The target is an M67 family metallopeptidase from Thermococcus; the sequence used may be one domain of it: MRLVIRQDDLKEIIKMTERSAVEVCGFLFGRREGNDFIVEEIRFIPNRLNSPTAFEMEPLEMVKAIDGAEERGLGVVGIFHSHLKCPPRPSGRDLKGMRLWPVVWLIVTSKGEVRAWILKEGKVEAVEVEDEVDSVRGDIEELAKSVRRGMFNGGGTEKELEELRIEAHAQRELD
The starting binder, a 67-residue minibinder, served as the first reference: SMTFEEFAKKYKEGTDALAYLERRILTSKKYSIKQKIELLELLGEVATEFFEAADAKIEEFKREAAQ

This is the structural model for those sequences.
């Protein structure tokens, strides 16, 4: 399971985190493709709590952002927020939000740490965070590795298989 | 040794992966044209290798069928 997001979008979230004395938050809009959550747009939403230790998105801005994204054919694939002094792990408050929003939760620290999480069947699971370009390149390279390791060779080398066929062919001619 | 049914399954998995990656590259609104070209060239190299490996296995099946 992967969150695929542009490096520039991650840098923007980190930059806003570094500039803020309170938690920043917002939406990751995009689409799901298999086990991949593809981020197409990020949207910062005002934190109505104005707190360094908690966030709550401004409700009118939430609705406007979601409606606008839906008009562009995008859904909510994630929620991001910052931790100013805490590690990039879900807090008890975050867990309550994750039950309400069962999407990817991206947590960014003031040190530039980035981690992603999802609540699945009552269990918090880590989600890989990958750059959009790097994830495509990585998948191409994994396919190349599979081909080069002999993906069509079922337990023998090509030489060994050819030797067995030569023997089988010769035996057949005697029948 | 790989049966034809096992080959067909792996062949389909490979072509599905190639089609998925092509779609990811071509439909992206975030890749530059330069990035798309680089990724299409890389994908094309892997596709060539994939089909060459598949063709080699198909030739083995043809030899078996010609006995």
């Amino acid at each position: 399971m992967r969150l695929v997001i542009r490096q520039d979008d991650l840098k923007e979230i980190i930059k806003m985190t570094e500039r803020s004395a309170v938690e920043v938050c917002g939406f990751l809009f995009g689409r799901r493709e298999g086990n991949d959550f593809i981020v197409e747009e990020i949207r910062f939403i005002p934190n109505r709590l104005n707190s360094p230790t908690a966030f709550e998105m401004e409700p009118l801005e939430m609705v406007k952002a979601i409606d606008g994204a839906e008009e562009r054919g995008l859904g909510v694939v994630g929620i991001f927020h910052s931790h100013l002094k805490c590690p990039p792990r879900p807090s008890g408050r975050d867990l309550k939000g994750m039950r309400l929003w069962p999407v990817v939760w991206l947590i960014v620290t003031s040190k530039g740490e980035v981690r992603a999480w999802i609540l699945k069947e009552g269990k918090v699971e880590a989600v890989e965070v990958e750059d959009e370009v790097d994830s495509v390149r990585g998948d191409i390279e994994e396919l190349a590795k599979s081909v080069r390791r002999g993906m069509f060779n079922g337990g023998g080398t090509e030489k060994e298989l050819e030797e067995l066929r030569i023997e089988a062919h010769a035996q057949r001619e005697l029948d | 040794s790989m049966t034809f049914e096992e080959f067909a399954k792996k062949y389909k998995e490979g072509t599905d992966a190639l089609a998925y990656l092509e779609r990811r590259i071509l439909t992206s609104k975030k890749y530059s044209i330069k990035q798309k070209i680089e990724l299409l060239e890389l994908l094309g190299e892997v596709a060539t290798e994939f089909f060459e490996a598949a063709d080699a296995k198909i030739e083995e099946f043809k030899r078996e069928a010609a006995q």
Every structure described here, and every rise, fall or absence of change in a design's standing, was computed and not measured.

Step 1 made the substitutions L39K/A53V, both on the binder's second helix. The double variant ranked lower than the reference, which stayed in place. In the reference, L39 lay against the target's V136 and R137, and A53 against its F152. The model found no reliable placement for the variant, so its new contacts could not be read. One likely factor is that K39 put a positive charge beside R137, but A53V changed too and the two effects were not separated.

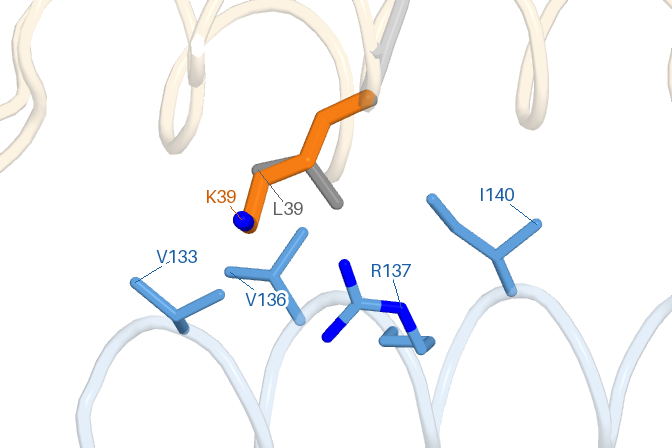
L39K laid onto the earlier design's pose, with the old side chain gray, the new one orange and the target's V133, V136, R137 and I140 blue. Only one of the repeated predictions is pictured each time, with dashes for its possible hydrogen bonds; only those that persist from model to model count as bonds in the text.

Step 2 tested E49N/R63V, again on the second helix. By the model, this pair was about as likely to bind as the reference, and it was not carried forward. E49 had formed a salt bridge with the target's R148; N49, which has no charge, kept only a slight contact with V147. R63 had no steady partner on the target, and neither did V63. The E49 salt bridge therefore seemed to add little to the prediction, unless R63V quietly made up for its loss.

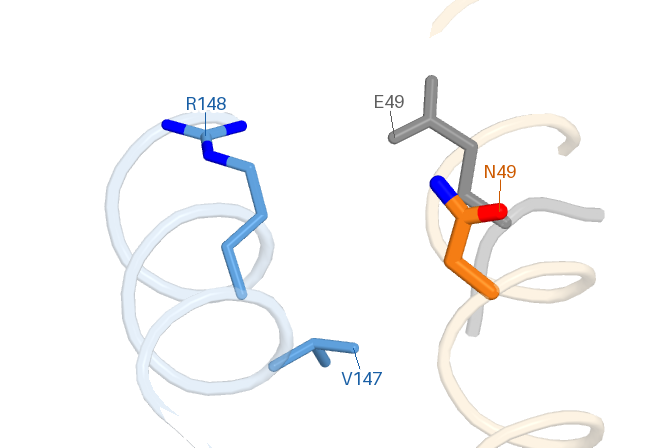
E49N, with the target's V147 and R148.

In step 3 the substitutions were R24I on the first helix and K57Y near the end of the second. The variant scored below the reference and was dropped. R24 had been a busy residue: it made a salt bridge with the target's D36, hydrogen-bonded to S135 and lay along V136, although the target's own R2 was close by with the same charge. K57 had rested on F152. No dependable pose emerged for the variant. Isoleucine cannot pair with D36, which probably hurt, though K57Y may have contributed.

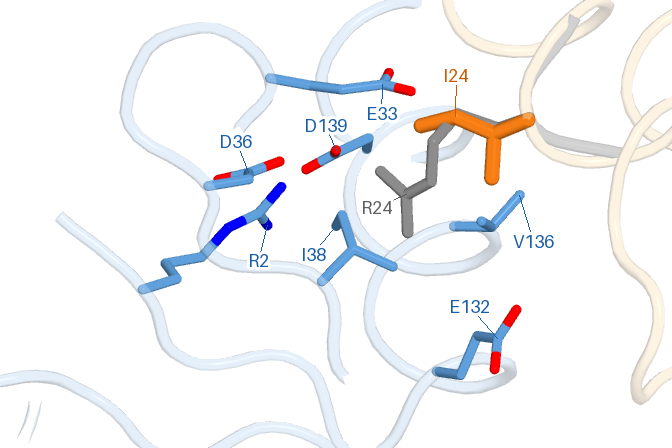
R24I laid onto the earlier design's pose, with the target's R2, E33, D36, I38, E132, V136 and D139.

Step 4 combined I25W, at the end of the first helix, with F50T on the second. It ranked worse than the reference, so neither substitution was kept. I25 had touched the target's V136, while F50 had covered V147, M151 and F152. The variant's placement was too uncertain to show what replaced those contacts. Threonine is smaller and more polar than phenylalanine, so a loss of apolar cover over M151 and F152 is a reasonable inference; the share due to I25W is unknown.

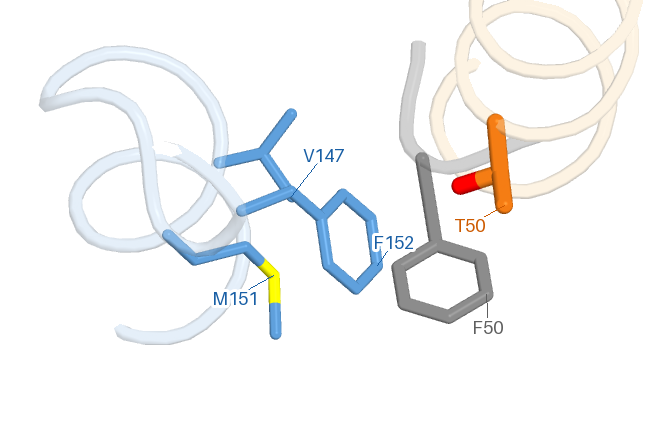
F50T laid onto the earlier design's pose, with the target's V147, M151 and F152.

Three substitutions came together in step 5: Y11T/Y20R on the first helix and G44L on the second. The model judged the triple variant less likely to bind, and the reference was unchanged. Y20 had packed against the target's E33 and hydrogen-bonded to D36. Y11 had only grazed F152, and G44 had no steady contact with the target. Arginine at 20 might have been expected to suit two acidic residues, yet the variant had no trustworthy pose, and the contacts do not show which change was at fault.

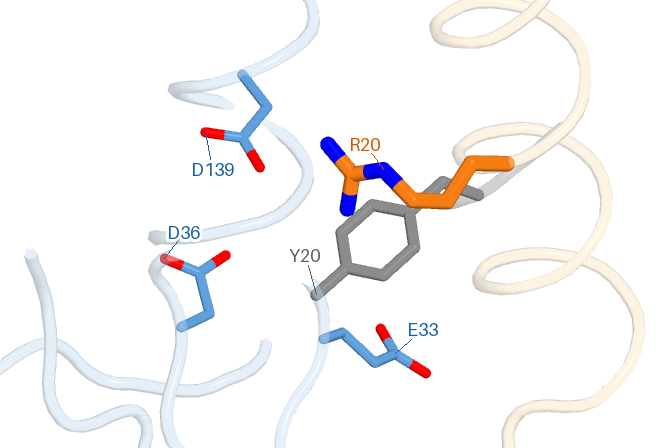
Y20R, with the target's E33, D36 and D139.

Step 6 paired Y31L, in the loop between the helices, with G44L on the second helix. This variant ranked far higher than the reference and replaced it, so L31 and L44 were both carried forward. Y31 had reached the target's E132, V133 and V136, and its side chain had hydrogen-bonded to the backbone of E132. L31 kept E132 and V133 but lost the hydrogen bond and V136. L44, like G44, had no steady contact with the target. Counting contacts does not explain the gain, and the two substitutions were not tested apart.

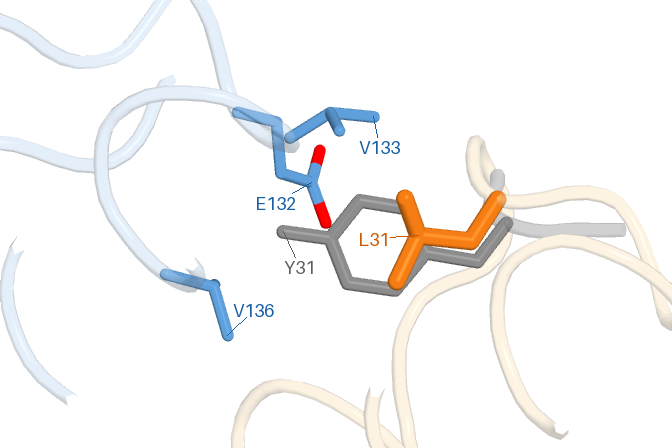
Y31L, with the target's E132, V133 and V136.

Step 7 put K10R/L21F into the first helix of the new reference. The result scored below it and was discarded. R10 did all that K10 had done, hydrogen-bonding to the backbone of the target's M151 and lying on M151 and F152, and it also reached L161. F21 kept D139 and I140, gained L143 and lost V136, while the binder's L42 newly touched R137. With contacts largely preserved, the drop is not explained by them; the bulkier ring at 21 may have fitted less well.

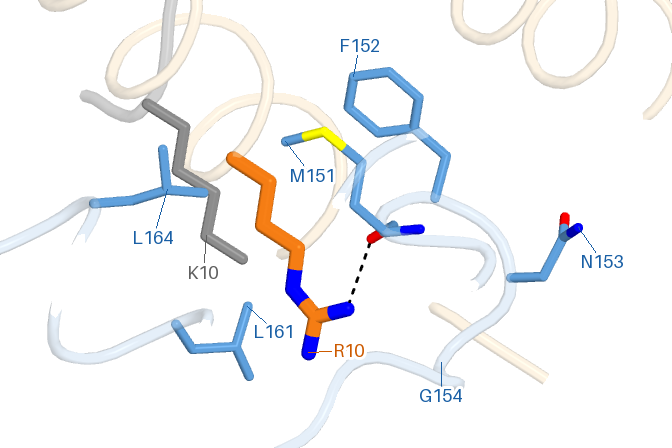
K10R, with the target's M151, F152, N153, G154, L161 and L164.

Step 8 introduced three lysines: M2K in the N-terminal loop, and E13K/R23K on the first helix. The triple variant ranked worse, and the reference stood. M2 had covered the target's F152 and G154, but K2 held nothing steadily. E13 had sat near E167, an unfavorable pairing of like charges, with its backbone hydrogen-bonded to Q171; K13 lay against E167 instead. R23 had paired with E33, whereas K23 paired with E173. Losing the apolar contact of M2 probably cost something, but the three effects cannot be divided.

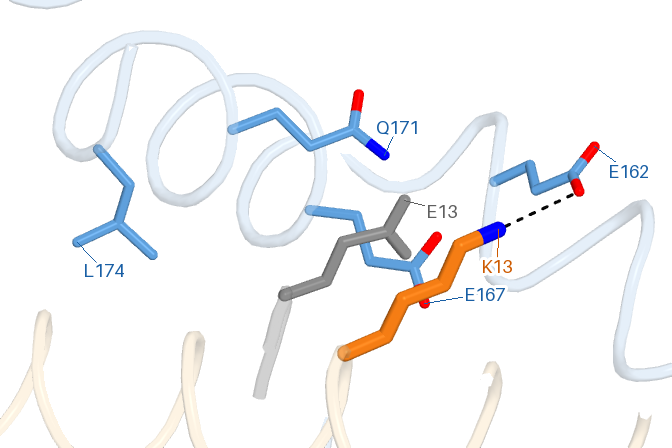
E13K, with the target's E162, E167, Q171 and L174.

In step 9, R23H on the first helix joined L31Y in the loop and L42M on the second helix. By the model the variant was far less likely to bind than the reference, and none of it was retained. H23 lost the salt bridge that R23 had made with the target's E33. Y31 regained the hydrogen bond to the backbone of E132 and still touched E132 and V133. M42 kept I140 and added R137. The missing charge pair at E33 is one plausible cause, but the return of tyrosine at 31 is another.

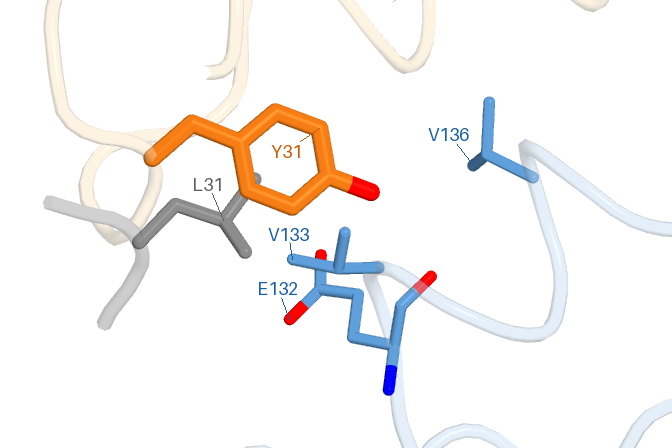
L31Y, with the target's E132, V133 and V136.

Step 10 tried S1M at the N-terminus with K10R on the first helix. The pair ranked level with the reference, which was left as it was. R10 again hydrogen-bonded to the backbone of the target's M151 and packed against M151 and F152, just as K10 did. S1 had brushed G154 and G155; M1 brushed E160 instead. Lysine and arginine are both long and positively charged, which fits their similar behavior here.

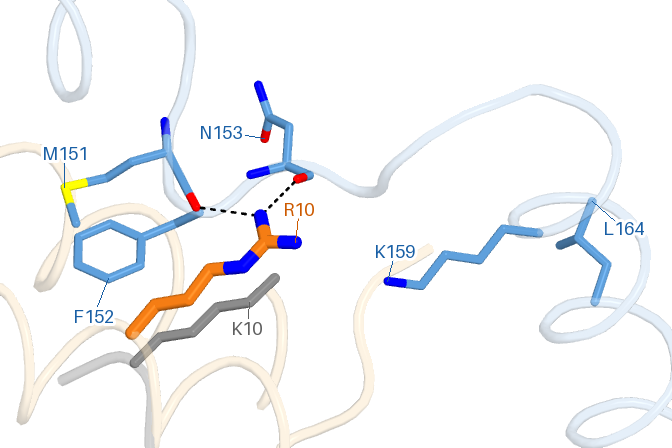
K10R, with the target's M151, F152, N153, K159 and L164.

Step 11 changed two first-helix residues, F7Y/R23E. The variant scored below the reference and was not adopted. Y7 stayed on the target's F152, as F7 had. E23, now negative, could not pair with the negative E33 and held no steady contact. Elsewhere, the binder's R24 exchanged its salt bridge with D36 for one with D139, while A17 gained L143 and Q35 gained V133. Those additions did not rescue the prediction. The reversed charge facing E33 is the likelier culprit, though F7Y was not tested alone.

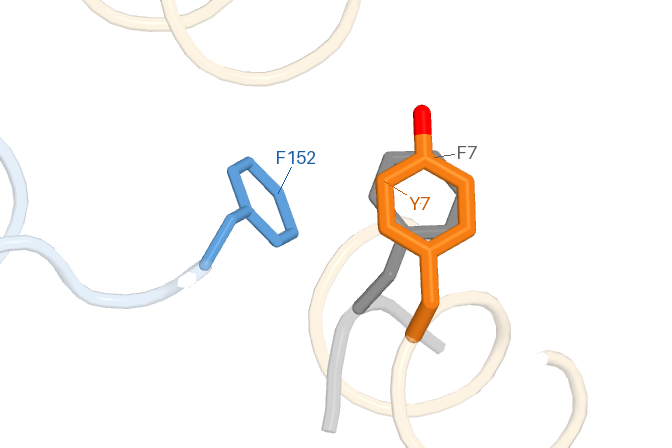
F7Y, with the target's F152.

Step 12 replaced neighbors on the first helix, Y20H/L21K. It ranked far lower than the reference, and both original residues stayed. Y20 had packed on the target's E33 and hydrogen-bonded to D36, while L21 had covered V136, D139 and I140. The model could not place the variant dependably, so no new contacts can be claimed. Lysine carries a charge into a spot where leucine had met V136 and I140, a probable penalty, but the histidine may share the blame.

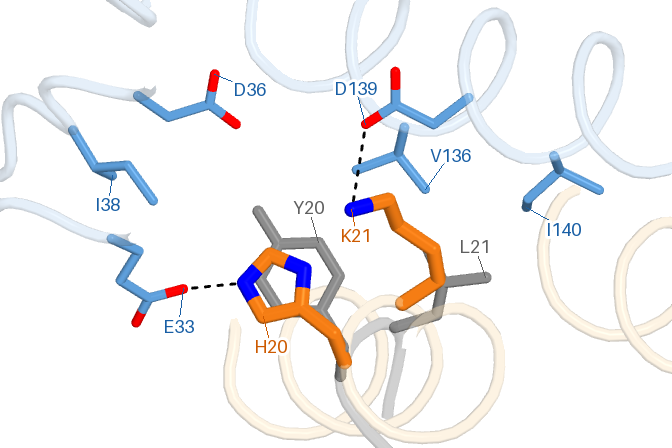
L21K/Y20H, with the target's E33, D36, I38, V136, D139 and I140.

Step 13 combined K10G/A17L on the first helix with Q35D on the second. This one ranked higher than the reference and took its place, carrying G10, L17 and D35 forward. G10 kept only faint contact with the target's M151 and F152, having lost the lysine's reach and its hydrogen bond. L17, by contrast, packed on L143, which A17 had only grazed, and D35 settled against V133. The added apolar contact at L143 is a sensible source of the gain, although nothing isolated it.

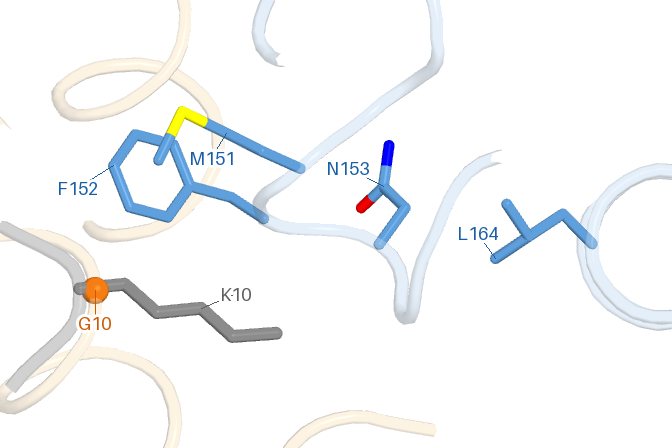
K10G, with the target's M151, F152, N153 and L164.

Step 14 worked on the first helix of that design with G10M/R24Q. The model scored it far below the reference, and it went no further. M10 packed well on the target's M151, F152 and L161. Q24, however, lost R24's salt bridge with D36, its hydrogen bond to S135 and its contacts with I38 and V136, keeping one hydrogen bond to R31. L21 also lost V136. Since the contacts at position 10 grew, the neutral side chain at 24 is the better explanation, though still an inference.

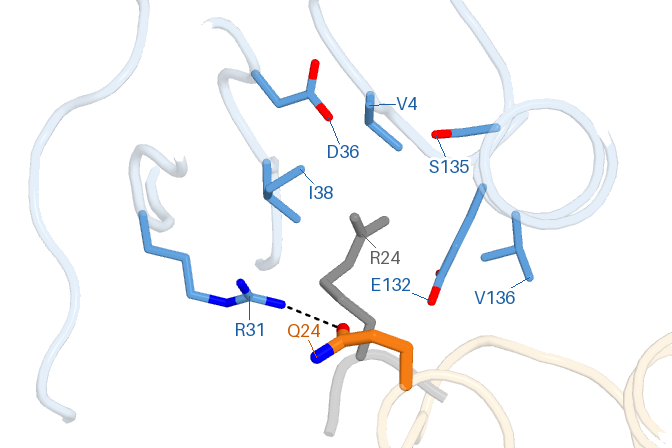
R24Q, with the target's V4, R31, D36, I38, E132, S135 and V136.

Step 15 made G10K on the first helix and D35E on the second. The pair ranked better than the reference and replaced it, so K10 returned and E35 was new. K10 again hydrogen-bonded to the backbone of the target's M151 and packed on M151, F152 and L161. E35 kept V133 and added a salt bridge with R6, which D35 had not made; its longer side chain may account for that. R24 also gained a salt bridge with E132. Which substitution mattered more was not resolved.

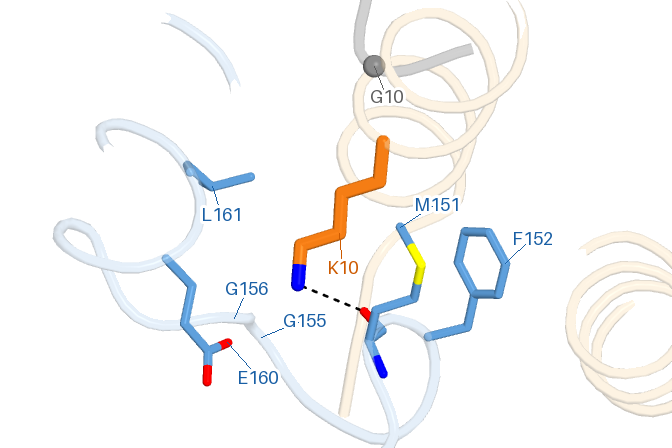
G10K, with the target's M151, F152, G155, G156, E160 and L161.

Step 16 tested L31Y in the loop with E35Q on the second helix. It ranked far worse than the reference, and L31 and E35 were kept. Y31 hydrogen-bonded to the backbone of the target's E132 and touched E132, V133 and V136. Q35, lacking a charge, lost the salt bridge with R6 and barely met V133. R24 lost its salt bridge with E132 and its contact with I38, while K30 exchanged a hydrogen bond with R6 for one to the backbone of E40. The lost charge pairs offer a partial reason.

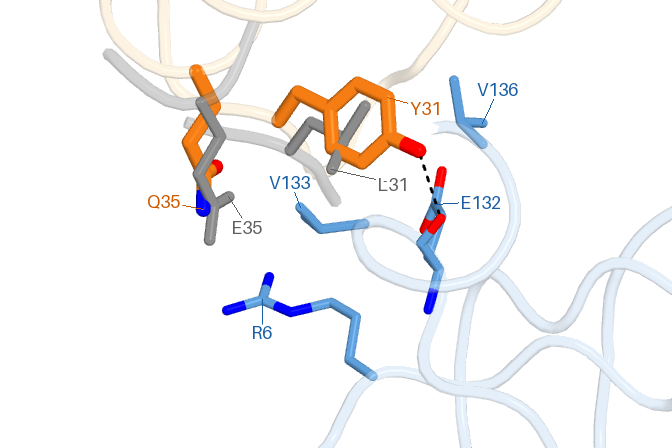
L31Y/E35Q, with the target's R6, E132, V133 and V136.

The best design was therefore the one from step 15, which differs from the start by A17L/Y31L/Q35E/G44L and ranked far higher than it: SMTFEEFAKKYKEGTDLLAYLERRILTSKKLSIKEKIELLELLLEVATEFFEAADAKIEEFKREAAQ

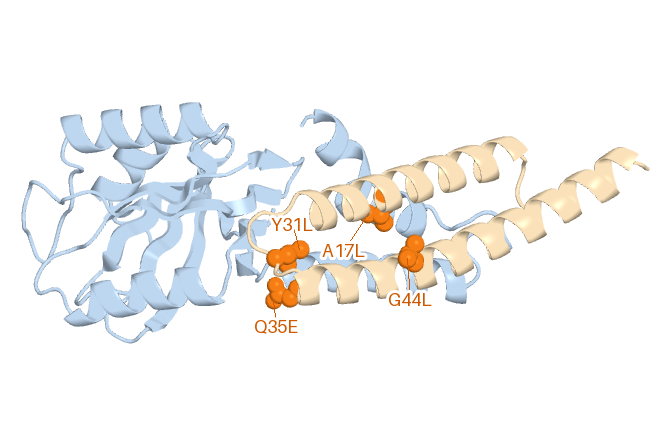
The whole final complex, with the target pale blue, the binder pale orange and the side chains that differ from the start shown as orange spheres.

Taken together, the predictions favor a binder that sets apolar side chains against the target's apolar patches and places charges opposite its charged residues. On the first helix, L17 and L18 meet L143, and L21 meets I140; position 21 did poorly as lysine or phenylalanine, each time alongside another change. On the second helix, L39, L42, L43 and V46 cover V136, I140 and A144, while F50 joins F7 and M2 around M151 and F152. Polar replacements at 2, 39 and 50 all appeared in variants that ranked lower.

R24 looks like the central charged residue, pairing with D36 and E132; both neutral replacements came with losses. R23 suits E33, and its replacements by lysine, histidine and glutamate all sat in poorer variants. Y20 is best left as it is. At 35, glutamate is favored for reaching R6. At 10, a long, positive side chain works, and lysine and arginine looked interchangeable in one pairing, yet glycine was tolerated in another. The salt bridge from E49 appears dispensable.

In the loop, leucine at 31 is preferred to tyrosine: the design improved when it arrived and fell twice when it was reversed, always in company with other substitutions. An extra hydrogen bond there was no guide to rank. What to avoid, then, is removing or reversing charge opposite E33 and D36, putting charge against V136 and I140, and trusting contact gains alone.